Nanobody replacements against a DUF3168 domain-containing protein

How do you grip a surface where small alanines sit among aromatic, polar and charged side chains, with a loop running alongside the helices? A binder has to cover the nonpolar parts while leaving every polar group a partner, or at least access to water. That is the problem posed by this target, a DUF3168 domain-containing protein from Alphaproteobacteria.

Target sequence: MSADLELQKAIYARLAGDEDLAALLATRIYDNVPGDAGFPYLAIGENETRDWPGGMEHRLIFHAFSRGGGRAEVKRIMGAVNAGLHDVALTLEGHALVNLRFLDGTTRREADGITWRGTIRFRAVTEEL

Starting nanobody (VHH): QLQLVETGGGLVKPGGSLRLSCVVSGFTISVYWTAWVRQAPGKELEWVSSIFGGFGLTYYEDSVKGRFTISTDNAKNTLYLQMSSLKPEDTAVYYCARPLRIRRALENEHWGQGTQVTVSS

This is the structural model for those sequences.
């Protein structure tokens, strides 16, 4: 299994099992956002992977979306994602996670005027075992 | 229209096996959590197992762990429950559902009609 897929599976499992995120999102953590998605929700964005000595470098992006709860709600979701992922140890089949680090986060109101979007990014390095 | 249709129930002796199927229409199981729950006669609903179809991430209630296996066939939009080492206490109507919670999934947005499993000597 590729490092990218194993990392994505491990990250999804970490976030789906997190009680703080469950309180905010219920089951609404998506890698493929359905057309009828309820708010708030978290979407796993398209990741970038690059060659790295002995493994891969990954740039990870997540988007939180809120209506009603506004900027504060997306900030709470971003905070919970950061608490769950920054500097976390994850088990990857066939690979080692060397590090996973927060890079940045931003929020903005979407063009529809009613939806807030939070974007949070991480950098991870994996090595083959 | 959202539909979940369970099949595969029946009468089986203790120690036996059954495979339940849940054919889903109206939503794509690879993007949602789906679950099996059961209700024995005169008892409250009991969560059995949940799966995220996209990654096959699974959770099980302690009493079925190691005996039951939840799985999906995303191409057929179908959820399965492979049950083995069946015991009389597994006797229940089994429902598939799209739950509001990943574990202890007793609150569900949508339900099937159920399929009867009877484990009796």
């Amino acid at each position: 299994m590729s490092a990218d897929l194993e990392l994505q599976k491990a990250i999804y499992a970490r976030l789906a099992g997190d009680e703080d995120l469950a309180a905010l999102l219920a089951t609404r953590i998506y890698d493929n956002v359905p057309g009828d998605a309820g708010f708030p929700y978290l979407a796993i964005g398209e990741n970038e992977t690059r060659d790295w000595p002995g493994g891969m470098e990954h740039r990870l992006i997540f988007h939180a979306f809120s209506r009603g709860g506004g900027r504060a709600e997306v900030k709470r979701i971003m905070g919970a994602v950061n608490a769950g992922l920054h500097d976390v140890a994850l088990t990857l089949e066939g690979h080692a996670l060397v590090n996973l680090r927060f890079l940045d986060g931003t929020t903005r109101r979407e063009a529809d005027g009613i939806t807030w979007r939070g974007t949070i990014r991480f950098r991870a390095v994996t090595e083959e075992l | 229209q959202l539909q979940l249709v369970e099949t595969g129930g029946g009468l089986v002796k203790p120690g036996g096996s059954l495979r339940l199927s849940c054919v889903v229409s109206g939503f794509t199981i690879s993007v949602y959590w789906t679950a099996w729950v059961r209700q024995a006669p005169g008892k409250e609903l009991e969560w059995v197992s949940s799966i995220f179809g996209g990654f096959g991430l699974t959770y099980y209630e302690d009493s079925v762990k190691g005996r039951f296996t939840i799985s999906t066939d995303n191409a057929k939009n179908t959820l399965y429950l492979q049950m083995s080492s069946l015991k009389p206490e597994d006797t229940a109507v089994y429902y598939c559902a799209r739950p509001l919670r990943i574990r202890r999934a007793l609150e569900n947005e949508h339900w099937g009609q159920g399929t009867q499993v009877t484990v009796s000597s």

All structures and outcomes here are computed, and none has been measured. Residues are numbered sequentially along each chain, not by an antibody scheme. Each mutant is made from the best design so far and compared with it. At first that is the starting nanobody, which has no reliably predicted position on the target.

1. F52→V/F55→E/R98→H/L100→V is predicted to leave the nanobody binding less tightly. Two CDR2 phenylalanines give way to a small branched residue and an acid, while CDR3 loses an arginine and has a leucine shortened. Neither parent nor mutant docks convincingly, so contacts cannot explain the result, and no single replacement can be blamed. The starting design stays.

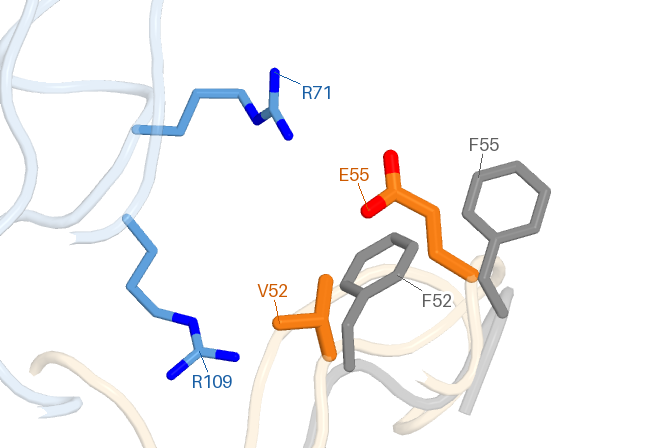
F55→E and F52→V near target R71 and R109, with the old binder laid onto the new pose, old side chains in gray, new ones in orange and target residues in blue. Dashes in these pictures mark polar contacts in a single prediction; the description keeps to bonds found in a majority of the models.

2. Next is Y32→P/F52→V/R98→G/L100→N, and predicted affinity worsens. All three CDRs change, and again there is no trustworthy complex to inspect. Removing aromatic surface could be costly, as could altering loop flexibility with proline and glycine, but these are guesses from general chemistry. None of the replacements is kept.

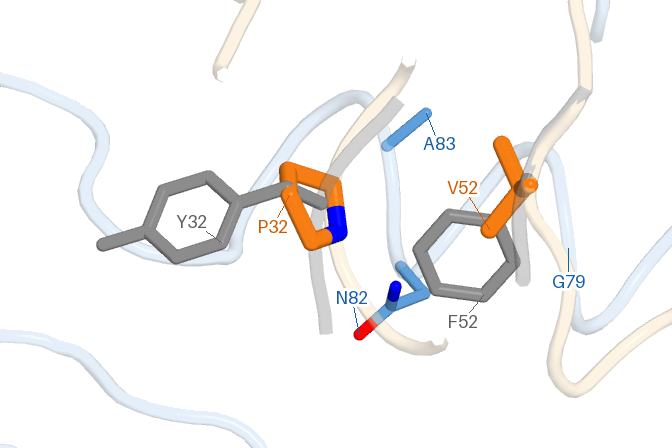
Y32→P and F52→V near target G79, N82 and A83, with the old binder laid onto the new pose.

3. Predicted binding with L57→I/Y59→F improves. The nanobody now takes up a definite position, with I57 in CDR2 resting against the target's helical Y12 and A13, and F59 just grazing target A13 and G17. A branched hydrocarbon is a sensible partner for a tyrosine ring and an alanine methyl group. Still, the replacements come together and the parent offers no dependable contacts for comparison, so the credit stays with the pair. This becomes the best design so far.

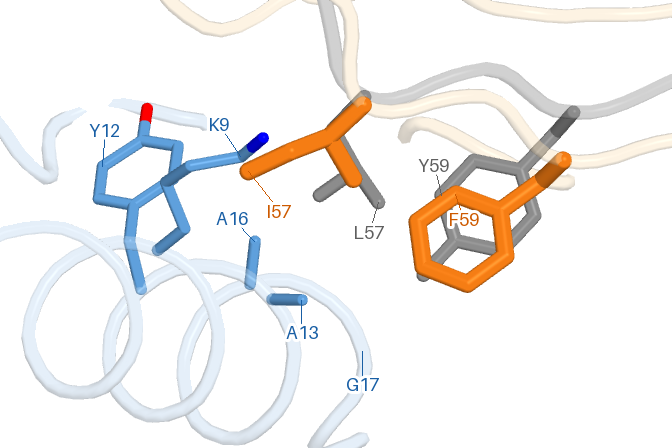
L57→I and Y59→F with target K9, Y12, A13, A16 and G17.

4. P99→H is expected to loosen binding greatly. In the parent, the backbone of this CDR3 proline hydrogen-bonds to T27 in the target loop, whereas the mutant cannot be placed with any confidence. Histidine has the same backbone carbonyl, so the likely issue is shape: the proline ring may hold CDR3 where that bond can form, or the larger side chain may not fit. P99 stays.

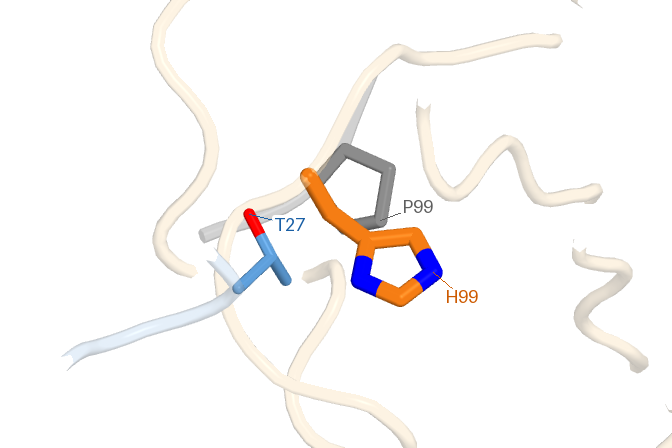
P99→H beside target T27, with the mutant laid onto the earlier design's pose.

5. For I102→P, computed affinity falls sharply. I102 in CDR3 lies against target A16, a simple hydrophobic contact, and with proline there the complex is no longer well defined. Proline has less reach than isoleucine, restricts the backbone and removes its NH. It could therefore both uncover the alanine and bend the loop, so that the damage extends beyond one side chain. I102 is retained.

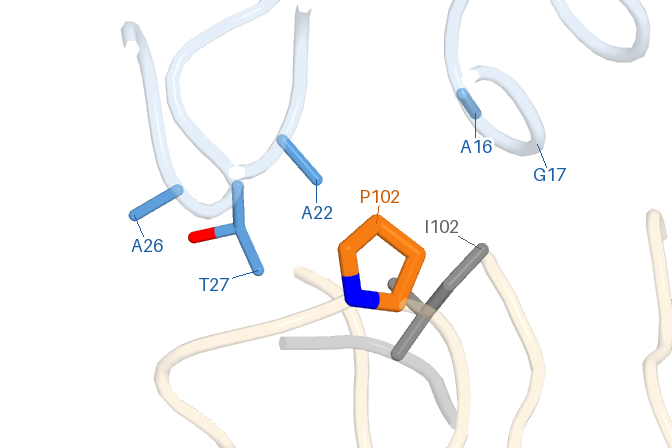
I102→P with target A16, G17, A22, A26 and T27.

6. Modelled binding with L100→N worsens. L100 in CDR3 makes a main-chain hydrogen bond with the main chain of target T27, and the mutant has no dependable docking. Asparagine could in principle make the same bond, so that contact alone does not explain the loss. Perhaps a polar side chain is poorly accommodated here, or it favors another loop conformation. Leucine stays.

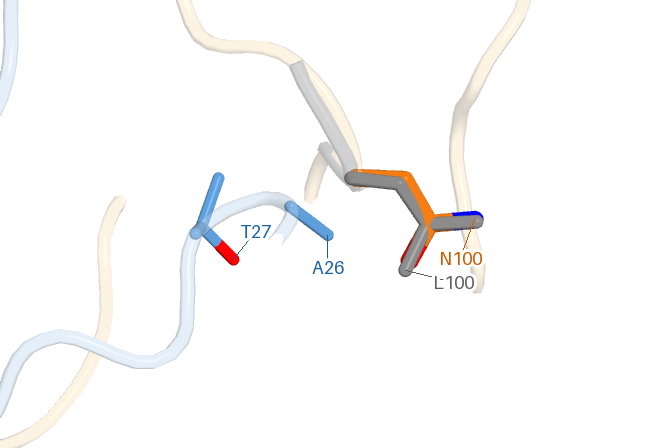
L100→N beside target A26 and T27.

7. F52→N is predicted to make the nanobody bind more tightly. The CDR2 phenylalanine simply leans on target Y12, while asparagine keeps that contact and adds a hydrogen bond to it. Elsewhere, binder V31 comes into contact with target Y30. Tyrosine has a hydroxyl as well as a ring, and a compact amide plausibly serves it better here, perhaps also letting CDR1 settle closer. N52 is carried forward in the new best design so far.

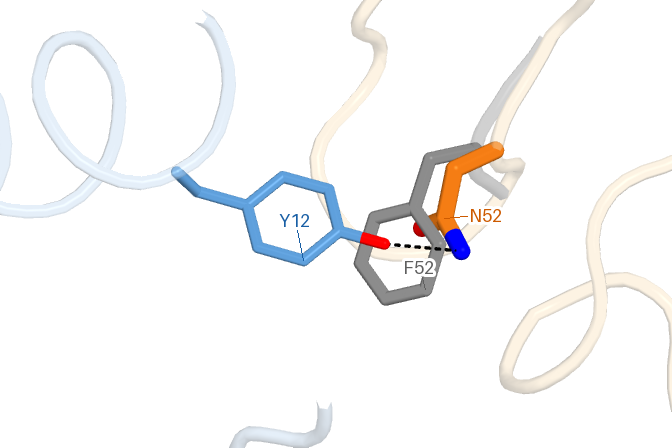
F52→N beside target Y12.

8. With F55→V, predicted affinity drops a long way. F55 in CDR2 spreads across target Q8, K9 and Y12 on the helix and reaches D31 in the loop. The valine mutant finds no convincing position. Both residues are hydrophobic, which suggests that size and shape matter: a broad ring can cover the aliphatic parts of glutamine and lysine along with the tyrosine, while valine is probably too short. The replacement is dropped.

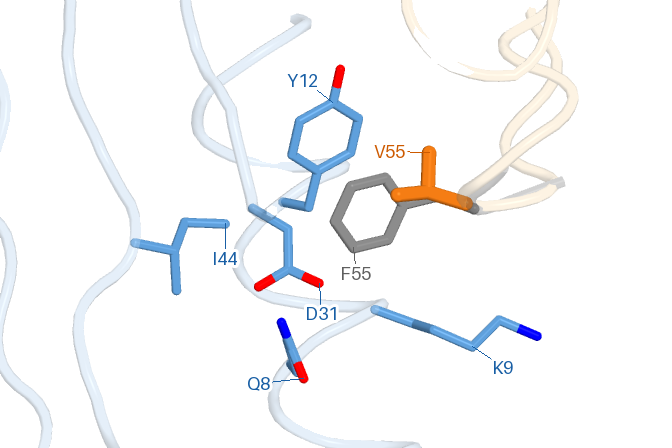
F55→V with target Q8, K9, Y12, D31 and I44, with the mutant laid onto the earlier design's pose.

9. Computed binding with N52→F/P99→R becomes far weaker. In the parent, N52 touches and hydrogen-bonds to target Y12, and P99 lightly brushes target T27. The mutant has no reliable arrangement on the target. Restoring F52 makes this simply mutant 3 with an arginine at 99, and mutant 3 does dock, so the lost docking points to P99→R. As with histidine, the inference is that proline matters more for loop shape or compactness than for direct contact. Mutant 7 remains the best design so far.

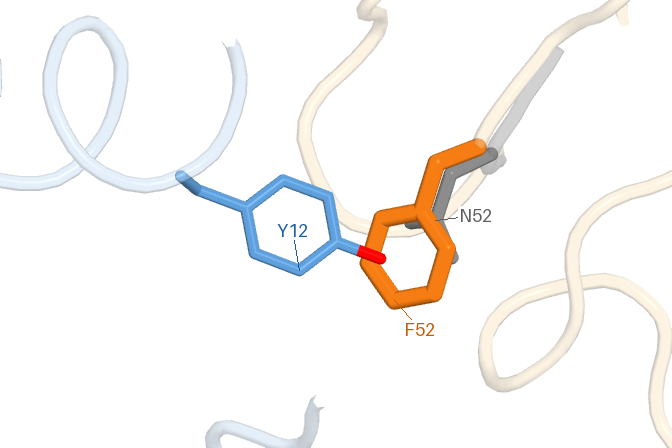
N52→F beside target Y12, with the mutant laid onto the earlier design's pose.

10. W33→Y is expected to leave the nanobody binding much less tightly. W33 in CDR1 hydrogen-bonds to target Y12 and lies against Y12, A16 and T27, bridging helix and loop. With tyrosine, the placement becomes uncertain. The replacement looks conservative, but tyrosine has a smaller ring system and carries its hydrogen-bond donor in a different place, so it probably cannot do both of the indole's jobs. W33 stays.

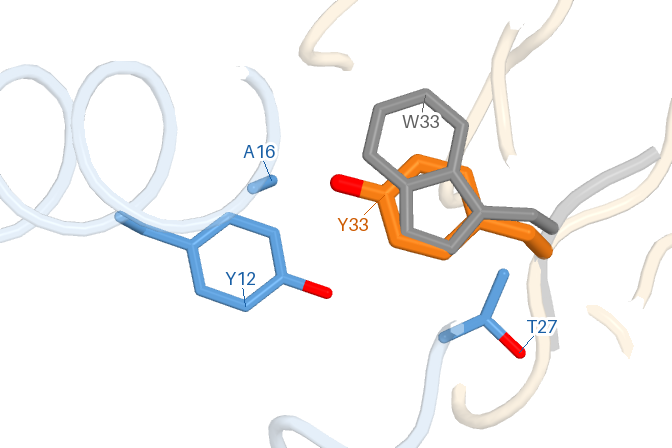
W33→Y with target Y12, A16 and T27.

11. Next is I57→D, and modelled affinity is far worse. Isoleucine covers target Y12 and A13, whereas the aspartate mutant yields no credible complex. A likely reason is that a carboxylate would have to shed water to sit against a ring and a methyl group, getting little in return, while the hydrophobic contact is lost too. I57 is kept.

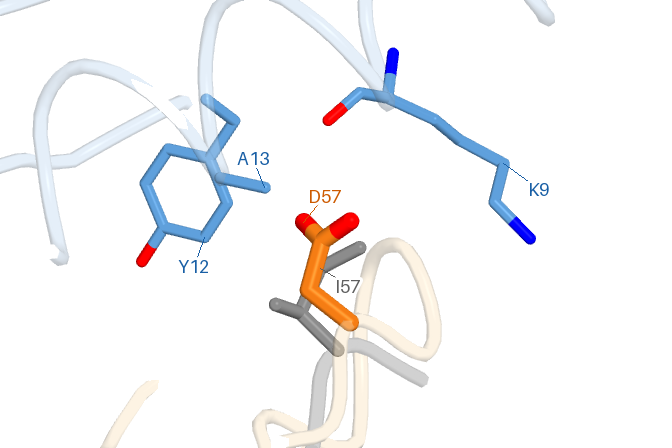
I57→D with target K9, Y12 and A13.

12. Predicted binding with Y32→H/F59→E weakens. Y32 in CDR1 sits against target P34 and hydrogen-bonds to D36, and the shorter histidine keeps only the proline contact. F59 skims target A13 and G17, while glutamate makes no lasting contact. Binder V31 also loses touch with target Y30, although the P99 backbone regains its hydrogen bond to T27. A poorer fit between CDR1 and the target loop would explain the result, but the new charge at 59 may contribute. Neither replacement is kept.

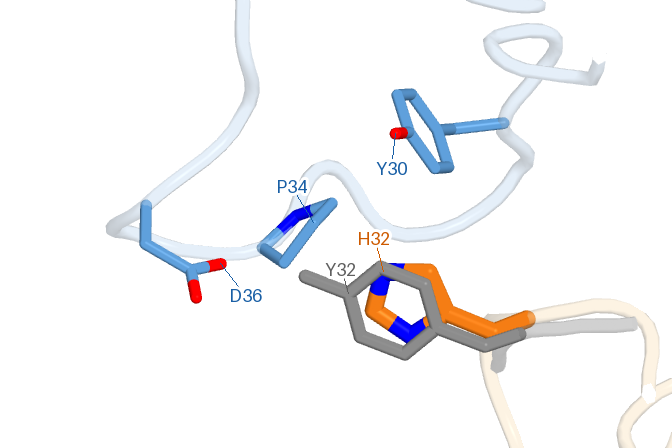
Y32→H with target Y30, P34 and D36.

13. T34→M/F55→Y/F59→Y/L106→T is predicted to tighten binding. Y55 keeps the ring against target Q8, K9 and Y12, gives up the D31 contact and adds a hydrogen bond to Q8. Y59, the starting residue again, only grazes target A13, and binder positions 34 and 106 have no consistent contact before or after. Elsewhere, binder Y32 now meets target Y30 and the P99 backbone bonds to T27, while binder R103 loses its hydrogen bond to the backbone of target G17. The new bond to Q8 is an attractive explanation, since it adds a polar partner without sacrificing the ring, but indirect effects of the other replacements cannot be excluded. All four go into the new best design so far.

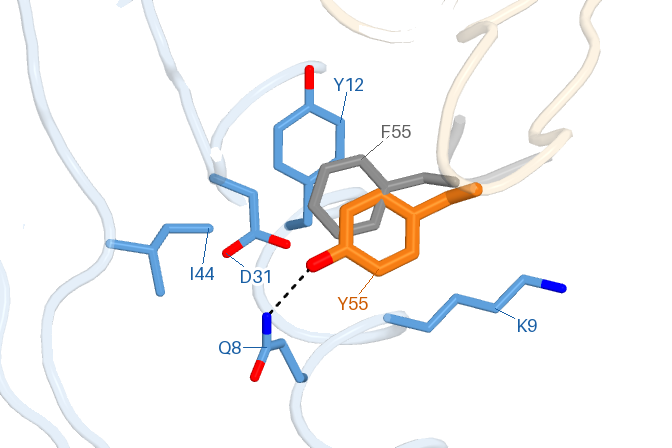
F55→Y with target Q8, K9, Y12, D31 and I44.

14. For N52→L/G54→Y/Y55→F/R101→F, computed affinity declines. L52 still touches target Y12 but cannot hydrogen-bond through its side chain. F55 keeps the helix contacts and loses the bond to Q8, though a backbone hydrogen bond to target K9 appears. In CDR3, R101 forms a salt bridge with target E19 and rests on A22, whereas phenylalanine contacts A26 instead. Y54 touches and hydrogen-bonds to target D31, where glycine makes no regular contact. Meanwhile, binder V31 comes away from target Y30 and P34, and binder Y32 from Y30. The new contacts apparently fail to make up for the lost polar pairings and CDR1 packing, though the cost cannot be assigned to one replacement. Mutant 13 stays.

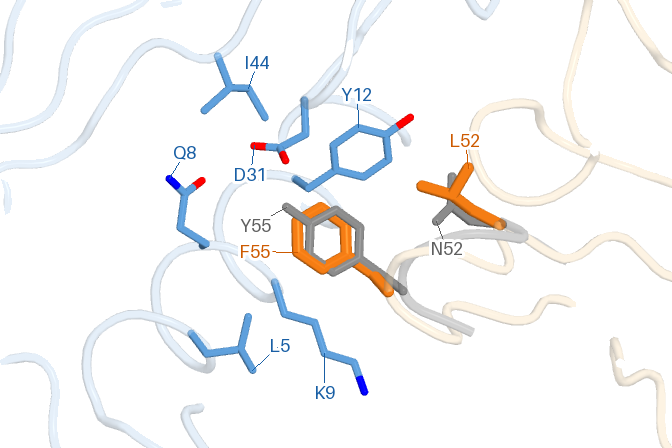
Y55→F and N52→L with target L5, Q8, K9, Y12, D31 and I44.

15. Predicted binding with I57→L holds about level. Both isomers lie against target K9, Y12 and A13. Taken with the aspartate result, this suggests that the position needs a hydrocarbon of about this size and cares little where it branches. It also cautions against crediting isoleucine alone for mutant 3, although the surrounding sequence has since changed. I57 is retained.

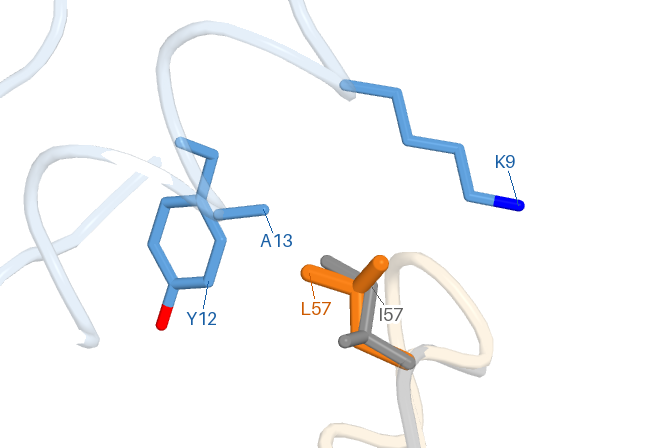
I57→L with target K9, Y12 and A13.

The best design overall is mutant 13, which differs from the start by T34→M/F52→N/F55→Y/L57→I/L106→T. Its predicted binding is far better than that of the starting nanobody, with moderate confidence in the modelled interface.

Final sequence: QLQLVETGGGLVKPGGSLRLSCVVSGFTISVYWMAWVRQAPGKELEWVSSINGGYGITYYEDSVKGRFTISTDNAKNTLYLQMSSLKPEDTAVYYCARPLRIRRATENEHWGQGTQVTVSS

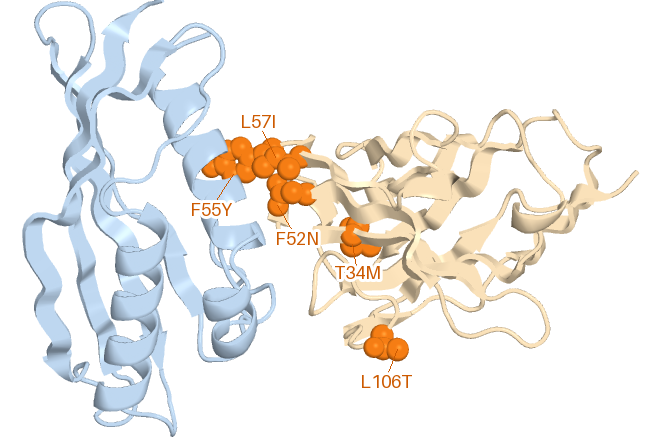
The whole final complex, with the target in pale blue, the binder in pale orange and the side chains that differ from the start as orange spheres.

So what does this target want? The predictions favor surrounding its Y12 with a mix of packing and hydrogen bonds. On the binder, that means tryptophan at 33, a small amide at 52, an aromatic ring at 55 (tyrosine can also bond to target Q8), and isoleucine or leucine at 57. Binder V31 and Y32 extend the interface over target Y30 and P34. In CDR3, the favored arrangement has P99 and L100 presenting their backbone to target T27, a positive R101 facing target E19, and a hydrophobic I102 covering target A16.

The same predictions argue against shrinking the aromatics at 33 and 55, returning to phenylalanine at 52, or putting an acid at 57, asparagine at 100 or proline at 102. They also favor leaving P99 alone, since even a residue that bonds through its backbone may need its particular side chain to hold that backbone in place.